# Mutations in a minibinder against a Chryseobacterium sensor histidine kinase

Target sequence, from a Chryseobacterium sensor histidine kinase: MNISMREMLWSLNAGNDTLGSFIDYAILYTTNFLKKTKIMVYSESEDIIAETPISTEMRRNLFLCLKEAVNNVYKHSHADTLNLSFLQEKNCFSMKISDNGTGIPDDQKEGNGLRNMRRRMNELSGEFSIIQENHGTSLLFSIVL

Starting minibinder, 82 residues: MTERGRAILEEAEAKAEAFLADHGYEEDPDDPEYRFRLMLERRVNLARRLFAAGKVKRVPLNVDENADPEEEHAELLELLER

Computed backbone of the complex, before any changes:
């Protein structure tokens, strides 16, 4: 069984229906995906209650957003850091993926990847925000648990 | 490293091994991919303790799968022992 099949089995396994399991696998995926690059990967967590249940739909859509966001950072080889930030405030969970690379060009429309991430967050009745800063881009994903 | 730090690392190792087994990663110390996942999961378990204790804001996740775990995680272990 290859790594892709293990990732698929993880996404379908009901035993992994907690924030803690999602965060652990998000970190494993991201760090493994970027391990042969020069990108330094960091994690931040605040107030996470690891045993908090999440639905299979939430888990799947958040992970697919993570995969797309990480792929975007990889494609922009100018970044040398990526931060994975996880925050829980009562019934709200937020995942933020930040890089220090070049931002989204001013003259570029929202691409298929950003549109797909927005659609997935809309399906969860959550929020998707793109935050441009002086030295990087952050994608913020927020849901009500 | 103190005896307390060694015990903390041993617990993190046990949790890391359990996590990998639960997710279908067959133990293979000679496989660099297995060593990478194990070293990373040790780091994740130590980081979770530090976040819960409020001792750090962020933790680096790049790990050397071929390093000695005590050396690779020394900074985190030192913070946990304070």
């Amino acid at each position: 069984m290859n790594i892709s099949m293990r990732e698929m089995l993880w996404s379908l396994n009901a035993g992994n229906d907690t924030l803690g399991s999602f965060i652990d696998y998000a970190i494993l995926y991201t760090t493994n995906f970027l391990k042969k690059t020069k990108i330094m990967v960091y994690s931040e967590s605040e107030d996470i209650i690891a045993e908090t249940p999440i639905s299979t739909e939430m888990r799947r859509n958040l992970f697919l957003c993570l995969k797309e966001a990480v792929n975007n950072v990889y494609k922009h080889s100018h970044a040398d850091t990526l931060n994975l930030s996880f925050l829980q405030e009562k019934n709200c969970f937020s995942m933020k993926i930040s890089d220090n690379g070049t931002g989204i060009p001013d003259d570029q429309k929202e691409g298929n990847g950003l549109r797909n991430m927005r659609r997935r967050m809309n399906e969860l009745s959550g929020e998707f925000s793109i935050i441009q800063e002086n030295h990087g881009t952050s994608l913020l994903f927020s849901i009500v648990l | 490293m103190t005896e307390r730090g060694r015990a903390i690392l041993e617990e993190a190792e046990a949790k890391a091994e359990a996590f990998l087994a639960d997710h279908g990663y067959e133990e293979d110390p000679d496989d660099p991919e297995y060593r990478f996942r194990l070293m990373l999961e040790r780091r994740v378990n130590l980081a979770r303790r530090l976040f819960a204790a409020g001792k750090v804001k962020r933790v680096p996740l790049n790990v050397d799968e071929n390093a000695d775990p005590e050396e690779e995680h020394a900074e985190l272990l030192e913070l946990l022992e304070r």

The target site combined a helical face, including Asp24, Ile27, Leu28, Thr31, Asn32 and Lys35, with a neighboring strand running from Met40 to Ser45. The binder laid its first two helices against the helical face, while its loop from Arg58 to Asn62 followed the strand and formed backbone hydrogen bonds with it.

All structures and outcomes here were computed, and none was measured. Each design was made from the best one so far, called the template, and compared with it.

## 1. F51L

The predicted interface with F51L was far worse than that of the starting template. Phe51, in binder helix 2, had rested against target Glu44 and Ser45, whereas leucine only grazed Ser43 and Ser45. The binder also lost the Gly24 backbone hydrogen bond to target Arg6 and the Glu33 salt bridge to target Lys35. A broad, flat ring probably covered the strand better than a smaller, branched side chain. Phe51 was retained.

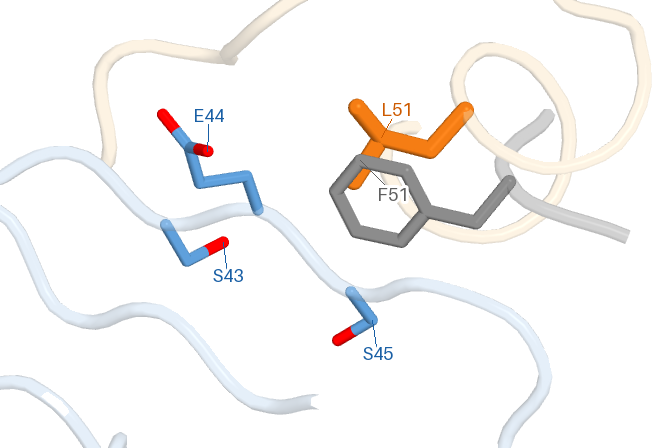
F51L beside target Ser43, Glu44 and Ser45, with the old side chain in gray, the new one in orange and target residues in blue. Dashes in these pictures mark polar contacts in a single prediction; the text follows the consensus of the predictions, so the two can differ.

## 2. A18L/L61M

Modelled binding improved after A18L/L61M. Position 18, in binder helix 1, had no consistent target contact before or after. In the loop, Met61 kept leucine's packing against target Ile27, Val41, Tyr42 and Ser43, and its backbone hydrogen bond with Val41. Elsewhere, binder His23, Val44 and Phe51 gained contacts with target Asn16, Asp24 and Ser43, respectively. Flexible methionine may have let the binder settle more closely, but neither mutation was tested alone. This design became the template.

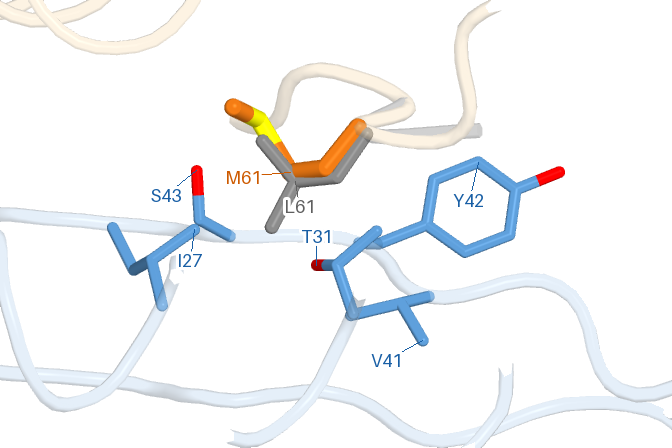
L61M among target Ile27, Thr31, Val41, Tyr42 and Ser43.

## 3. V44A

V44A was predicted to give a poorer binder than the template. Val44, in binder helix 2, had packed against target Asp24 and Ile27, while alanine scarcely reached Asp24. Removing the branch probably left a gap beside the nonpolar Ile27. The mutation was dropped.

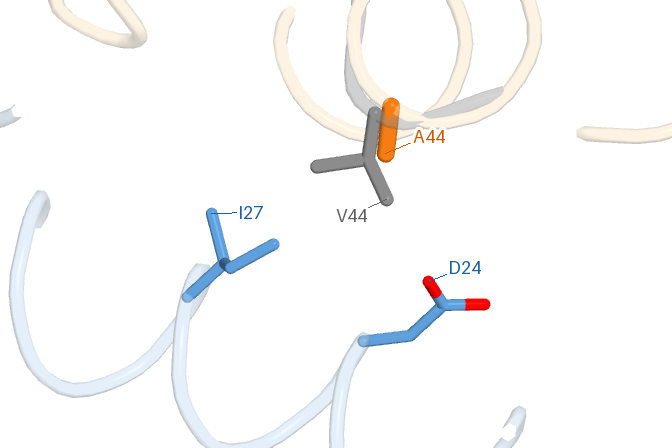
V44A beside target Asp24 and Ile27.

## 4. F36E/E41D

Computationally, the binder carrying F36E/E41D bound much less favorably than the template. In binder helix 2, Phe36 had covered target Thr31, Asn32 and Lys35, and Glu41 had lain against the similarly charged target Asp24. The variant could not be placed reliably, so its contacts were unknown. Exchanging a ring for a carboxylate may have cost packing, while position 41 remained acidic. Neither mutation was kept.

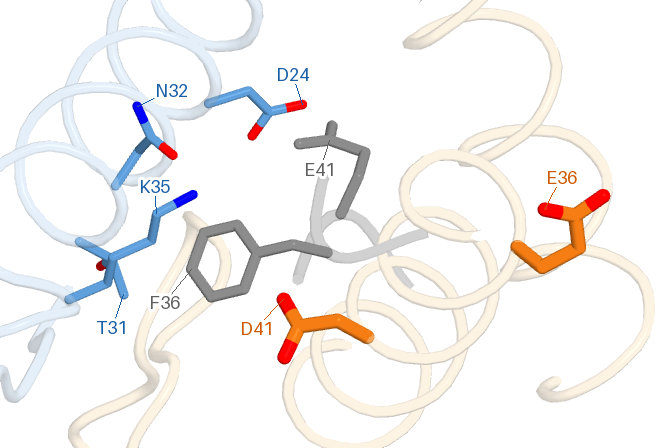
F36E/E41D laid onto the template's pose, with target Asp24, Thr31, Asn32 and Lys35.

## 5. E10D/E41I

The binder was changed by E10D/E41I, and predicted binding was enhanced. Position 10, in binder helix 1, had no lasting target contact in either form. Ile41 only brushed target Asp24 and Leu28, but it removed a negative charge from beside Asp24. Relief of repulsion was therefore a plausible explanation, although a contribution from E10D could not be excluded. Both mutations entered the template.

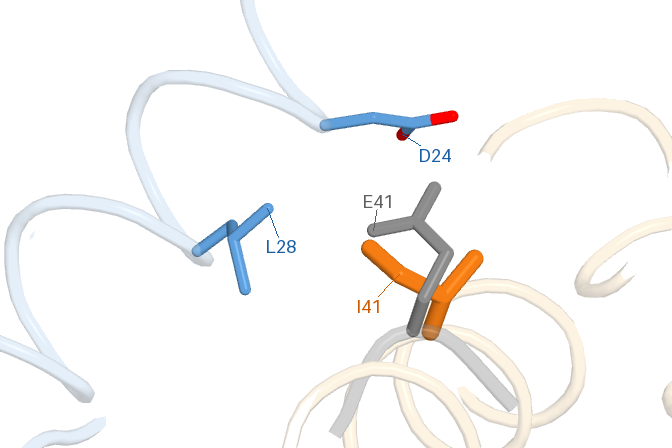
E41I beside target Asp24 and Leu28.

## 6. P60R/M61P

Introducing P60R/M61P gave much looser modelled binding. In the binder loop, Pro60 had leaned on target Tyr42, and Met61 had supplied both side-chain packing and a backbone hydrogen bond with target Val41. No dependable pose emerged for the variant. Proline lacks an amide hydrogen and could have disrupted strand pairing at position 61, while losing Pro60 may have made the loop more mobile. The template was unchanged.

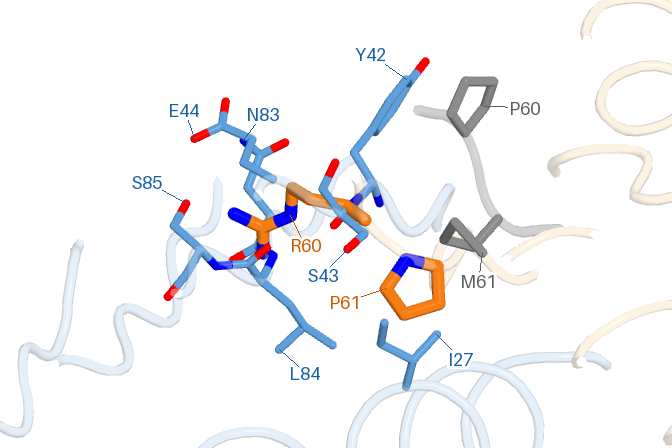
P60R/M61P laid onto the template's pose, with target residues including Ile27, Tyr42, Ser43, Glu44 and Asn83.

## 7. F36H

The computed interface with F36H was far worse than the template's. Binder His36 still met target Asn32 and Lys35 but no longer reached Thr31. A hydrogen bond gained between binder Asn62 and the target Ile39 backbone did not compensate. The smaller, more polar ring probably made a poorer cover for the threonine methyl group and the hydrocarbon part of the lysine. Phe36 stayed.

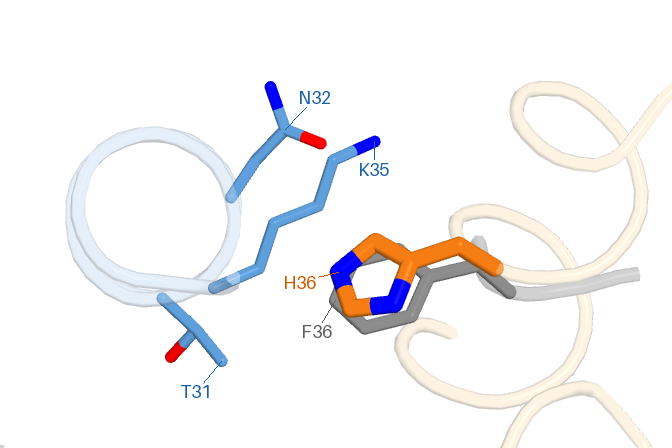
F36H beside target Thr31, Asn32 and Lys35.

## 8. F19A

Predicted binding deteriorated after F19A. Phe19, in binder helix 1, had lain against target Asp24 and Tyr25, whereas alanine held no stable contact. The pose shifted: binder Phe36 lost target Thr31, although binder Val44 reached target Leu28 and binder Asn62 bonded to the target Ile39 backbone. The ring thus appeared to help position the binder as well as to provide packing, and it was retained.

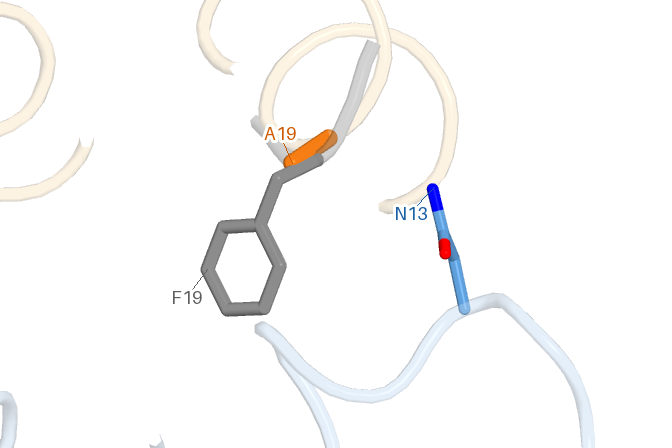
F19A with the old binder laid onto the new pose, showing target Asn13.

## 9. F36Y/F51K

F36Y/F51K was expected to make a poorer binder than the template. Binder Tyr36 stayed against target Asn32 and Lys35 but exchanged packing on Thr31 for a hydrogen bond to its backbone. Binder Lys51 hydrogen-bonded to the backbone and side chain of target Ser43 and touched Glu44, losing Ser45. Polar groups must shed water to form such bonds, which may explain why these did not make up for the lost packing. The two effects were not separated, and neither mutation was kept.

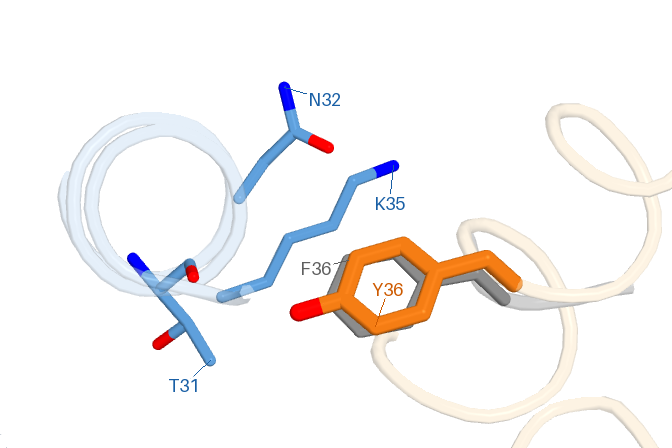
F36Y beside target Thr31, Asn32 and Lys35.

## 10. F51K/N62G

Computationally, the binder carrying F51K/N62G bound less favorably than the template. Lys51 again bonded to target Ser43 and gave up Ser45. In the binder loop, Asn62 had contacted target Met40 and hydrogen-bonded to the Val41 backbone, while glycine merely skimmed Val41. Both designs containing Lys51 fell short, consistent with a preference for phenylalanine, but each carried a second mutation. The template stood.

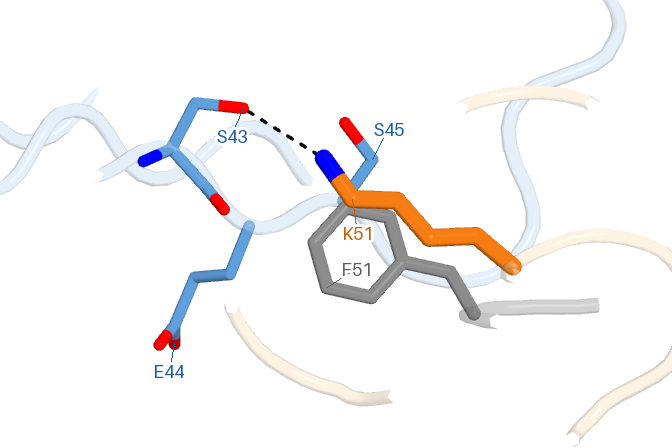
F51K beside target Ser43, Glu44 and Ser45.

## 11. F51H/R58L

Changing the binder by F51H/R58L severely impaired predicted binding. Phe51 had covered target Ser43 to Ser45, and Arg58, in the binder loop, had packed along target Tyr42 and Glu44 while hydrogen-bonding to Asn83. The variant's placement was too uncertain to assign contacts. Leucine cannot form a side-chain hydrogen bond and histidine offers less nonpolar surface, so either could have weakened the hold on the strand. Both were discarded.

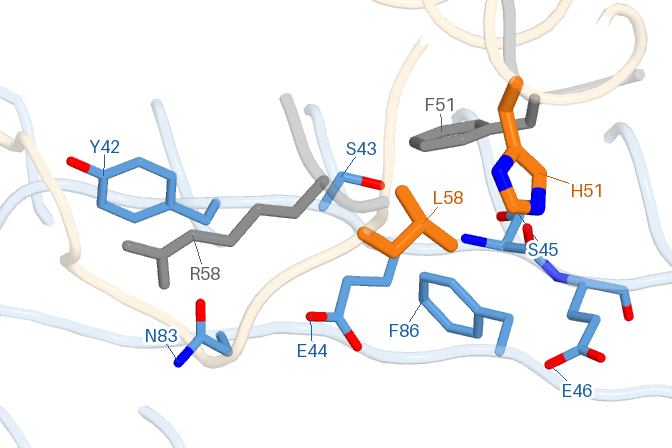
F51H/R58L laid onto the template's pose, with target Tyr42 to Glu46, Asn83 and Phe86.

## 12. H23A

Introducing H23A left modelled binding about steady. His23, in binder helix 1, had made a backbone hydrogen bond to target Arg6, rested on Trp10 and hydrogen-bonded to Ser21. Alanine kept only glancing contact with Arg6 and Trp10. These interactions apparently added little net benefit, which the contacts alone would not have suggested. With no gain, the template kept His23.

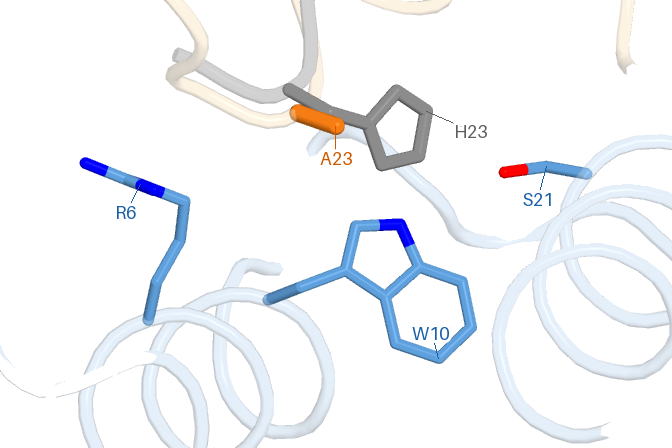
H23A beside target Arg6, Trp10 and Ser21.

## 13. F36I/R58E

The predicted interface with F36I/R58E was far worse than the template's. No reliable arrangement was found, leaving the new contacts unknown. Isoleucine removed the ring that had covered target Thr31, Asn32 and Lys35. Glutamate reversed the charge of a binder residue that had lain beside target Glu44, possibly causing repulsion. Either mutation could have been responsible, and neither was carried forward.

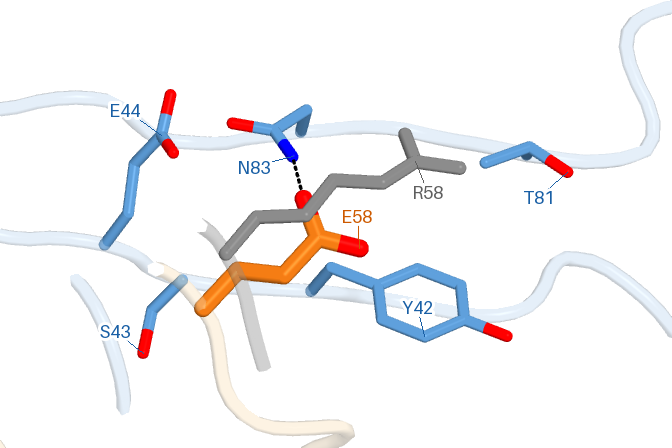
R58E with target Tyr42, Ser43, Glu44, Thr81 and Asn83.

## 14. F19N/E33T

Computed binding deteriorated sharply after F19N/E33T. The binder lost the packing of Phe19 against target Asp24 and Tyr25, and the salt bridge from Glu33, in helix 2, to target Lys35. Neither replacement made a persistent contact, and a new salt bridge from binder Arg37 to target Glu7 did not offset the losses. The decline exceeded that of F19A, suggesting a role for Glu33, although asparagine might simply have suited position 19 less than alanine. The template was retained.

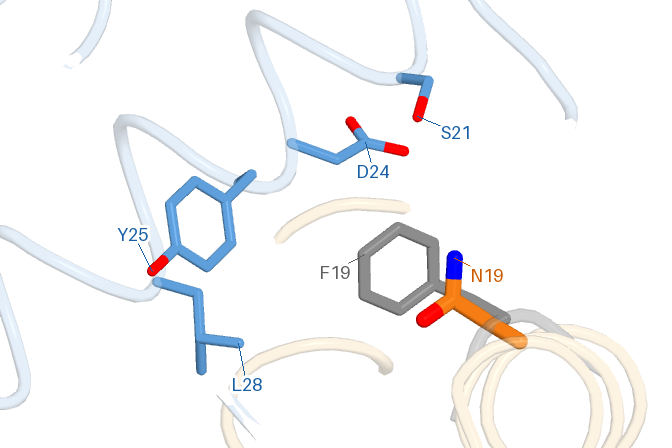
F19N with target Ser21, Asp24, Tyr25 and Leu28.

## 15. L40V

L40V was predicted to give a better binder than the template. Leu40, in binder helix 2, had touched target Leu28 and Thr31, and valine kept only Leu28. Meanwhile, binder Ile41 settled against target Asp24, and binder Asn62 gained a hydrogen bond to the target Ile39 backbone. The shorter side chain may have let its neighbors fit more closely. The Ile39 bond had also appeared in poorer designs, so it was not a sufficient explanation. This design became the template.

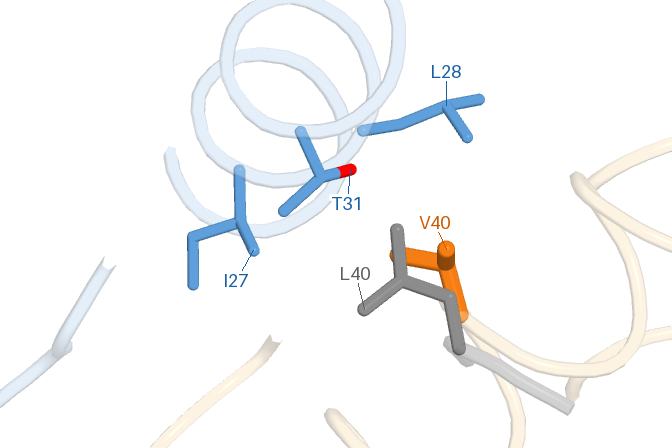
L40V beside target Ile27, Leu28 and Thr31.

## 16. F19H/F36W

Computationally, the binder carrying F19H/F36W bound far less favorably than the template. His19 lost target Tyr25 and only grazed Asp24 and Leu28, while Trp36 kept target Thr31 and Lys35 but lost Asn32. Binder His23 also lost its hydrogen bond to target Ser21, and binder Ile41 its packing against target Asp24. Ring size and polarity seemed to matter beyond aromatic character, although the individual effects were unresolved. Neither mutation was kept.

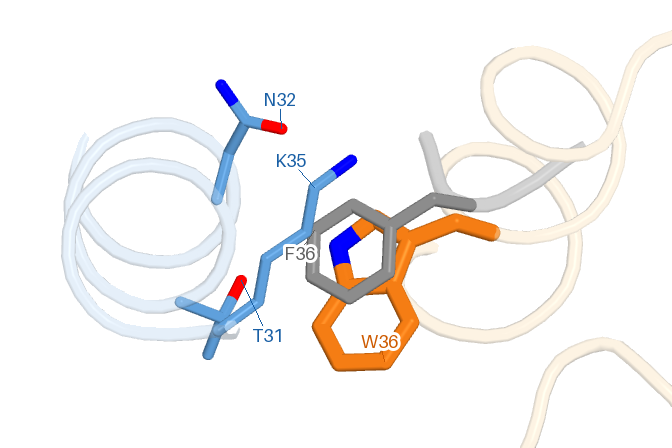
F36W beside target Thr31, Asn32 and Lys35.

## The final design and the target's preferences

Design 15 was the best overall. It carried E10D/A18L/L40V/E41I/L61M and was predicted to bind far better than the starting design, with a confidently modelled interface.

Final sequence: MTERGRAILDEAEAKAELFLADHGYEEDPDDPEYRFRLMVIRRVNLARRLFAAGKVKRVPMNVDENADPEEEHAELLELLER

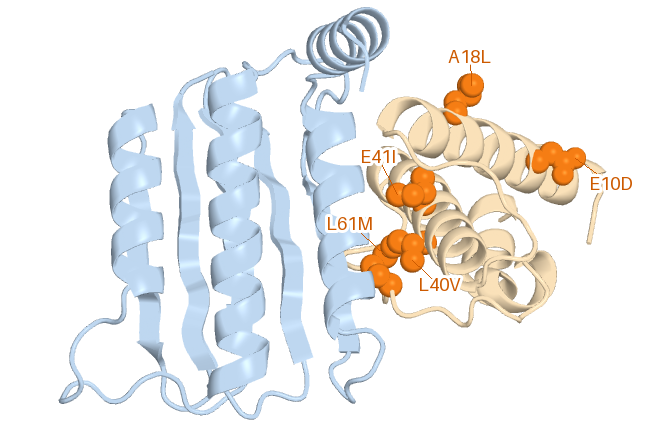
The final complex, with the target in pale blue, the binder in pale orange and side chains that differ from the start as orange spheres.

On the target's helical face, the predictions favored phenylalanine at binder positions 19 and 36, valine over leucine at 40, and valine over alanine at 44. Nonpolar isoleucine at 41 was favored over an acid beside target Asp24, though only as part of a double mutation. Binder Glu33 and Arg48 retained salt bridges to target Lys35 and Asp24, respectively, while the His23 side chain appeared dispensable.

Along the target strand, the predictions favored binder Phe51 and a loop that paired through the backbones of Val59 and Met61. Arg58, Pro60 and Asn62 added contacts there, although all evidence on loop substitutions came from paired mutations. The changes to avoid were replacing any of the three interface phenylalanines, shrinking Val44 and, less certainly, placing proline at 61 or negative charge next to target Asp24 or Glu44.